# Side-chain choices in a minibinder against the Volvox sexual inducer

Target, the sexual inducer glycoprotein of Volvox carteri: SLLAVCLVFMAVGLCTGQIVDVKFPSCRCERELTPFAIKSAATQLTSRNPGVVNLYCFEIGIVNSGSGACYTEPASQNLSKVSVYAQAAQRDRLSAFGVLLAGAPVSNMTYLTPRWDSLNMTTISNLNFSKTQANGTRICLELFKPTTINEFCEREGASGSFCWVALFNDNNCVPPNSTVVISKRLCCPRFQSFLSP

Starting binder, 83 residues: MTKAERLLELMQRAIRIVMQSKKPDEAEIQRLQDEAIAVLDSMSDEEIAENREEIELHLQFAMGNNEGSLMELIAAIMKRLGI

Backbone model:
Amino acid sequence: SLLAVCLVFMAVGLCTGQIVDVKFPSCRCERELTPFAIKSAATQLTSRNPGVVNLYCFEIGIVNSGSGACYTEPASQNLSKVSVYAQAAQRDRLSAFGVLLAGAPVSNMTYLTPRWDSLNMTTISNLNFSKTQANGTRICLELFKPTTINEFCEREGASGSFCWVALFNDNNCVPPNSTVVISKRLCCPRFQSFLSP
Amino acid sequence: MTKAERLLELMQRAIRIVMQSKKPDEAEIQRLQDEAIAVLDSMSDEEIAENREEIELHLQFAMGNNEGSLMELIAAIMKRLGI
């Protein structure tokens, strides 16, 4: 794999091309494991208007064997919000979010108006999915042609073809430097979902 | 505790250490990686297959949060899974 190739090549610094210290998500929350995860491969589905838009989907999986404060947090037993790290210059290319429950035909996809928690963070909130509802559900980006998902997603200069996706147990984006006391543990694990060119 | 449960526990512990400080305990991370790889190597093909999806989700979490410190373990898991 790419990670194995990075071993001791020229200088240790070349292995830092897989950067995990990006500014995403830009909400106050702990990036610890919850029951919700994003599977490794993003997929393309047939869009509702193939001449105008492409449709790229991230699939939710359920972590059944986990531990830690975010995993056991009562608020983390439902999925509240999904965010994707996007290039600011590409914001006008996102036509809609799509939500497709597991086992549903593509024609049953729910389309939602994009929201932006920040310049680089496009978000779908108020999901309130149980683990059962979320398992196998696809969260999709509808992008105007000719924009590809690789062009849309932000990586802060990292090599590779992937999107950063974060899953939240809360609907709000508390600013990252806020000191407001919140009784709920705010949890936002993030994942790399890999793209086909 | 099954081998799969032990592997996942070790992965989670290692990730938490990587994420907790600017200067994580590299010796403890290495020890956890070595132990996790040993567990992984001891798992049969059947044990891997039965637990594949769960291992892949934890791998995805590890890849998103390792800051480079878990490269050996990530590579070992990817190799064992054939990805």

The site combined hydrophobic target residues, including Leu33, Ala37, Val63 and Phe191, with polar loops around Arg31 and Ser65. The starting binder laid helix 3 across this surface, with helix 1 reaching the loops. All structures and outcomes described here were computed, not measured.

## Helix 3 and the target's Ser65 loop

Q12F+E53W+H58S+G64Y came out far behind the starting design in the prediction. Binder Gln12, His58 and Gly64 had hydrogen-bonded to target Ser67, Ser65 and Arg190, respectively, while Glu53 formed a salt bridge with target Lys39. The variant could not be placed reliably. Added aromatic bulk or lost polar bonds may have been responsible, but no substitution was isolated.

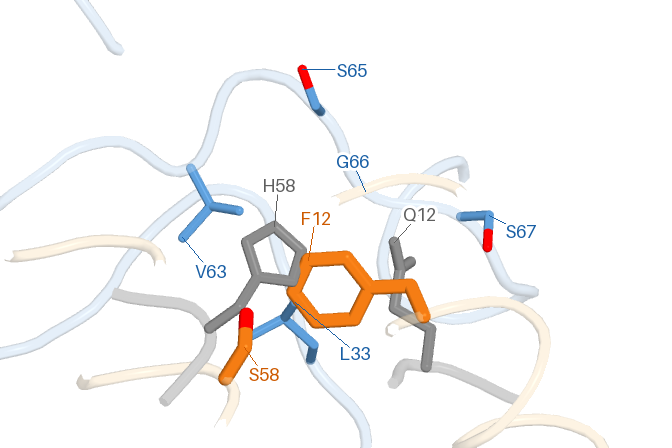
Q12F and H58S near target Ser65 and Ser67, with old side chains gray, new ones orange and target residues blue. These views use one predicted model apiece and draw its polar contacts as dashes; the description keeps to bonds found in a majority of the models.

E54Q improved the modelled interface and became the best design so far. Binder Glu54 had hydrogen-bonded to the target backbone at Asn64 and Ser65; glutamine bonded at Ile62 and Asn64 instead. An amide can donate as well as accept hydrogen bonds, which probably suited this exposed backbone. Binder Gln60 and Phe61 gained packing, although Gln12 lost its bonds to target Ser67.

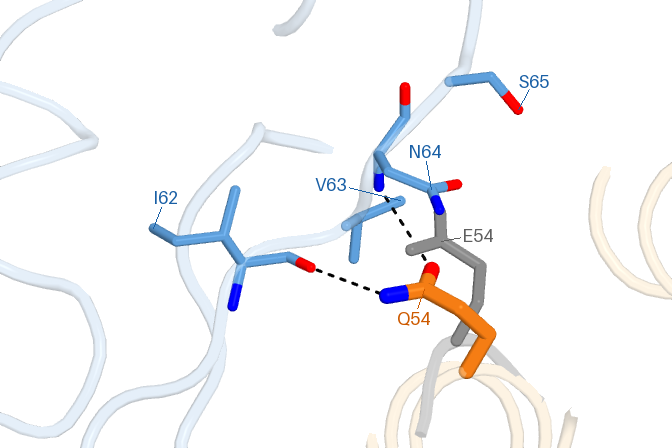
E54Q beside target Ile62, Val63, Asn64 and Ser65.

## Around target Arg31 and Leu33

M19Y+G68S+M71L+M78L left the prediction about level and was not kept. Binder Tyr19 preserved methionine's packing against target Arg31 and Glu32 and added a hydrogen bond to the Arg31 backbone. The other new side chains only grazed the target. Binder Glu67 lost its salt bridge to target Arg31, possibly offsetting the added bond.

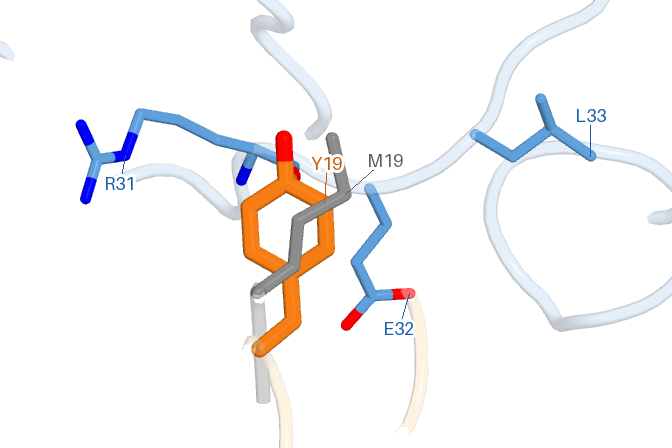
M19Y with target Arg31, Glu32 and Leu33.

M19T+L59N+F61Y+M71R was slightly favored by the calculation, and all four substitutions were carried forward. Like phenylalanine, binder Tyr61 rested against target Leu33, Pro189 and Phe191, but it also hydrogen-bonded to the target backbone at Arg31 and Leu33. Binder Thr19 retained contact with target Arg31, while positions 59 and 71 had no stable contact before or after. A hydroxyl reaching the polar rim of a hydrophobic patch is a plausible explanation, though F61Y was not tested alone.

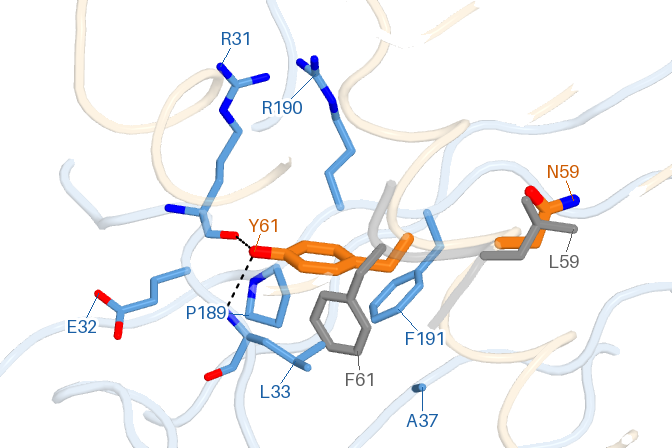
F61Y and L59N, shown with target Arg31, Leu33, Pro189 and Phe191.

## Binder position 58 and the loop after helix 3

H58R made no appreciable difference to the prediction, so histidine stayed. Binder His58 had only brushed target Leu33 and Val63, whereas arginine hydrogen-bonded to target Ser65. Binder Gln12 lost its own bond to that serine and Glu53 lost its salt bridge, suggesting an even trade.

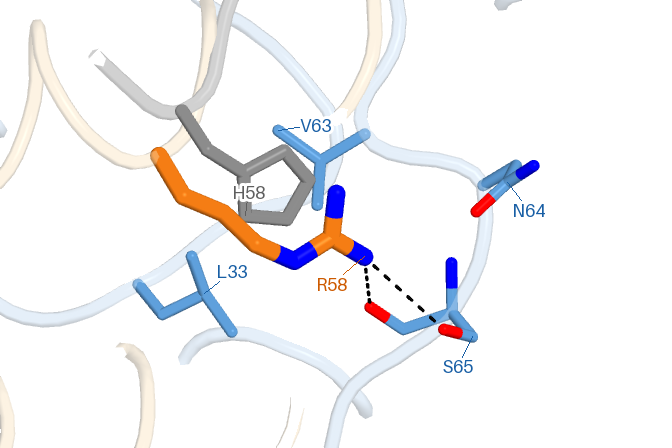
H58R near target Leu33, Val63 and Ser65.

Q20E+S42A+H58R+E67D was a poorer predicted binder and was dropped. Binder Glu20 replaced a hydrogen bond to target Glu32 with an encounter between negative charges. The shorter Asp67 gave up salt bridges to target Arg31 and Arg190, contacting target Ile19 and Val20 instead. Binder Arg58 again bonded to target Ser65, and position 42 remained outside the interface. The charge changes may have been costly in this combination, but their effects were not separated.

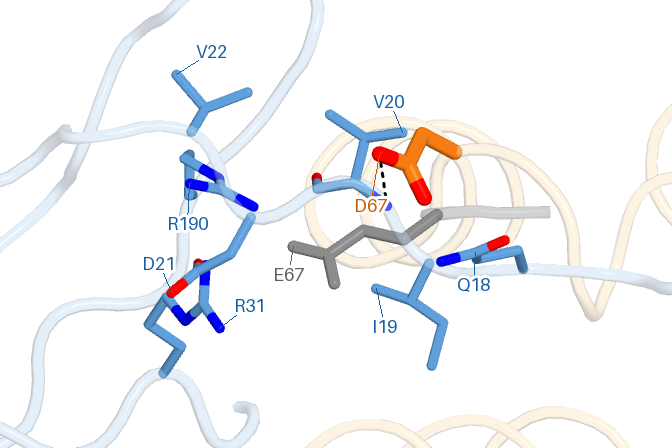
E67D among target Ile19, Val20, Asp21, Arg31 and Arg190.

## The central patch and helix 1

The calculation strongly disfavored T19R+Q54H+Q60L+Y61D. In the best design so far, Gln54, Gln60 and Tyr61 had all combined packing with hydrogen bonds to the target backbone. No dependable arrangement emerged for the variant. Exchanging an aromatic ring for a small, charged side chain on a hydrophobic patch was a likely liability, although the other substitutions could also have contributed.

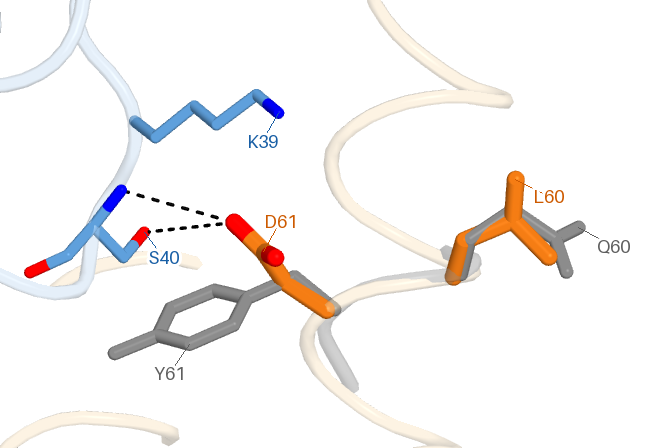
Y61D and Q60L with target Lys39 and Ser40, the old binder superimposed on the new pose.

With Q12N alone, the modelled interface deteriorated sharply. Binder Gln12 had lain against target Leu33 and hydrogen-bonded to the target's Ser65 backbone; asparagine made only glancing contacts there. It carries the same amide on a chain one methylene shorter, so reach probably mattered. Glutamine was retained.

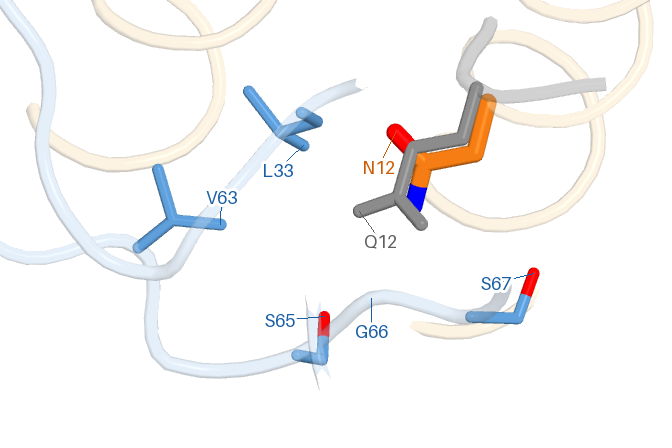
Q12N beside target Leu33, Ser65, Gly66 and Ser67.

## The charged rim and flanking loops

Q20E+I29V+E67D+E72R came out ahead in the prediction and became the best design so far. Binder Glu20 traded its predecessor's hydrogen bond for packing against target Glu32, despite their like charges. Binder Asp67 lost both salt bridges but escaped the nearby negative charge of target Asp21. Positions 29 and 72 made no stable contact in either form, while binder Glu56 gained hydrogen bonds to target Ser40.

Q20E and E67D had also appeared together in a disfavored variant of the same parent. The accompanying substitutions therefore seemed to matter, though the contacts did not clearly explain the reversal.

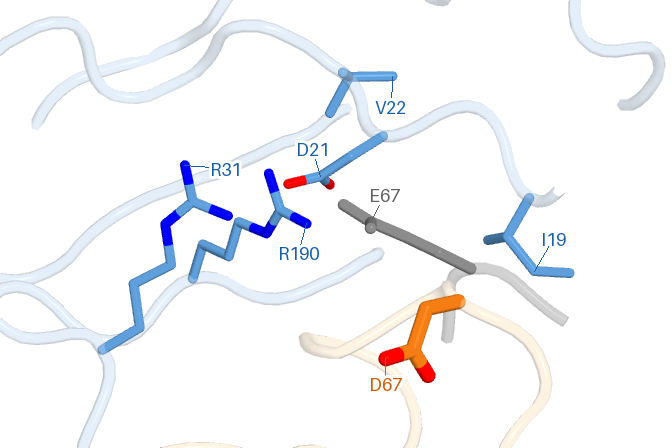
E67D with target Ile19, Asp21, Arg31 and Arg190.

Q12E+T19Q+N66G+S69N was expected neither to help nor to hurt and was set aside. Binder Glu12 kept the packing against target Leu33 and shifted its hydrogen bonding to target Ser67 and Gly68, consistent with length mattering more than charge here. Binder Gln19 added a bond to the target's Arg31 backbone, while Gly66 and Asn69 made no lasting contact. Binder Arg16 lost its bond to target Ser67, perhaps cancelling the gains.

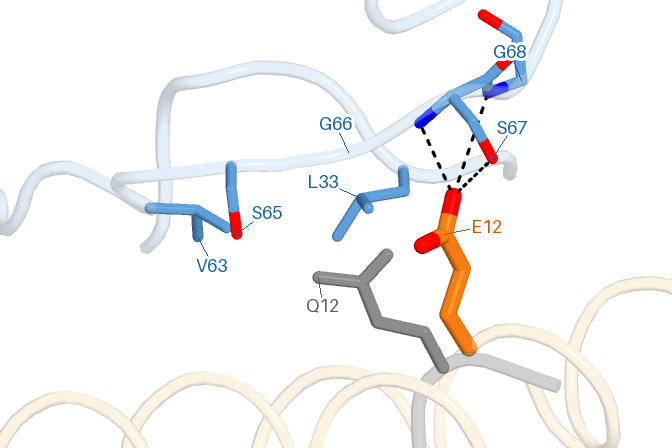
Q12E near target Leu33, Gly66, Ser67 and Gly68.

The reversion D67E drew level in the calculation, so aspartate remained. Where binder Asp67 had merely skimmed target Ile19, glutamate restored the salt bridges to target Arg31 and Arg190. It also approached target Asp21 again, and binder Glu56 lost its bonds to target Ser40. Salt bridges amid such mixed charges apparently offered little net benefit.

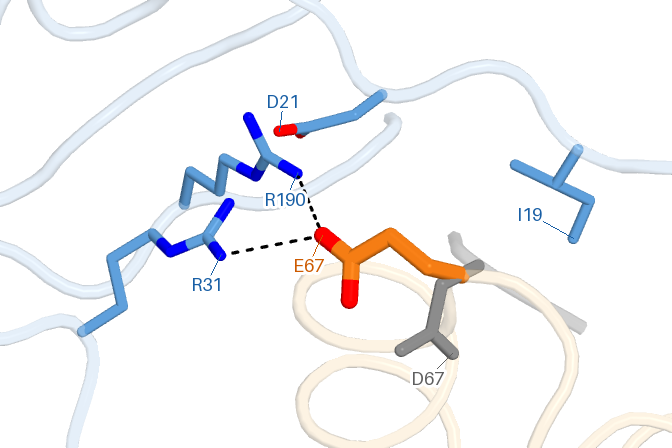
D67E among target Ile19, Asp21, Arg31 and Arg190.

## The helix 3 face and its supporting helices

L57Y+H58I+Y61L+N66Y gave a much poorer predicted binder and was discarded. In the best design so far, Tyr61 covered a broad patch, including target Phe36, Ala37 and Phe191, and now hydrogen-bonded to target Thr34 and Phe36. Leucine kept only the packing against target Leu33 and Pro189. Binder Tyr57 occupied roughly the site of Leu57, and Ile58 and Tyr66 gained packing. Losing the ring and hydroxyl at position 61 was a plausible cause, though not an isolated one.

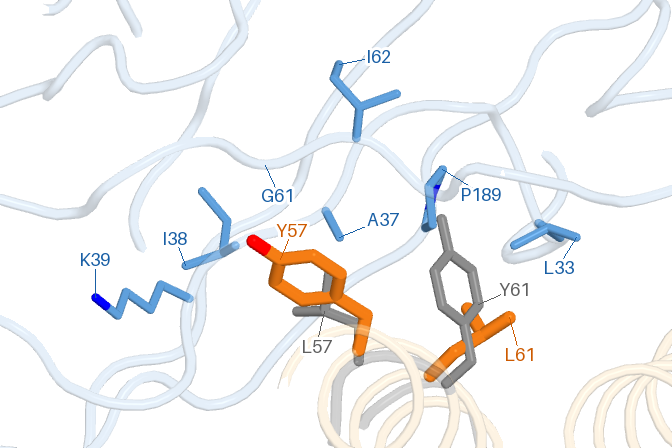
Y61L and L57Y with target Leu33, Ala37, Ile62 and Pro189, the old binder superimposed on the new pose.

Q30D had essentially no predicted effect and was not adopted. Neither side chain at this position in the binder's helix 2 held a contact with the target, which probably explains why the added charge was tolerated.

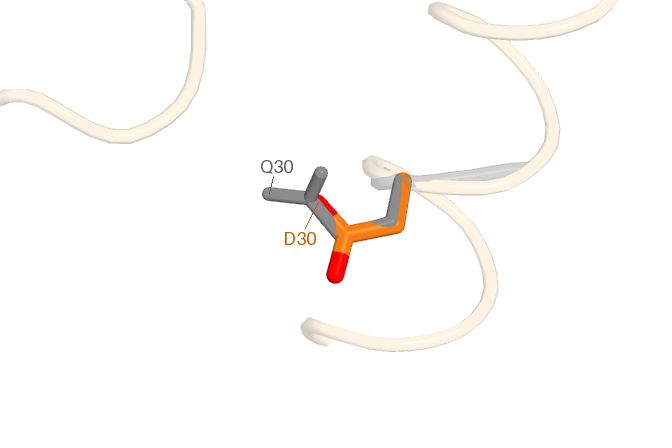
Q30D with the old binder superimposed on the new pose and no target residue near enough to draw.

T19R+E53Y+Q54K+N66I fell far behind in the prediction and was rejected. Binder Thr19 had touched target Arg31 and Glu32, Glu53 had lain against target Lys39, and Gln54 had bonded to the target backbone; Asn66 had made little contact. The variant had no trustworthy placement. Added positive charge near target Arg31 and Lys39, or loss of the Gln54 amide, might account for this.

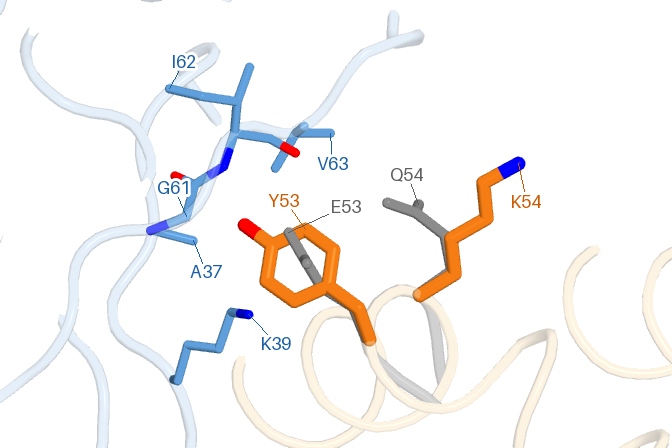
E53Y and Q54K with target Lys39, Ile62 and Val63, the old binder superimposed on the new pose.

## The whole interface

The overall best design carried M19T+Q20E+I29V+E54Q+L59N+F61Y+E67D+M71R+E72R. It was a far better predicted binder than the start, with a confidently modelled interface.

Final sequence: MTKAERLLELMQRAIRIVTESKKPDEAEVQRLQDEAIAVLDSMSDEEIAENREQIELHNQYAMGNNDGSLRRLIAAIMKRLGI

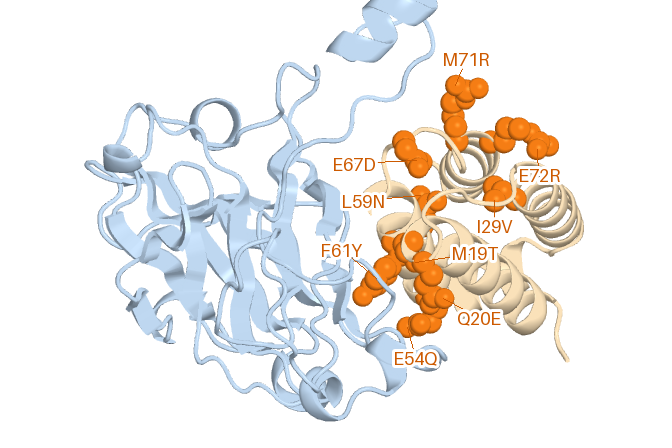
The final complex, with the target pale blue, the binder pale orange and side chains that differ from the start as orange spheres.

The predictions favored an interface carried by binder helix 3: a neutral amide at 54 for the target backbone, a hydrophobic side chain such as leucine at 57, and an aromatic ring at 61, probably best as tyrosine. Binder Glu56 and Gln60 added polar contacts around target Ser40, and Met63 and Gly64 bonded through their backbones. On helix 1, position 12 appeared to need a polar side chain with glutamine's reach. Only the preferences at 12 and 54 rested on single substitutions.

The calculations argued against shortening Gln12 and, less directly, against replacing Tyr61 with leucine or aspartate, replacing Gln54 with histidine or lysine, or placing arginine at 19 or an aromatic residue at 53. Extra hydrogen bonds and salt bridges at the rim brought no predicted gain when they came at the expense of existing contacts.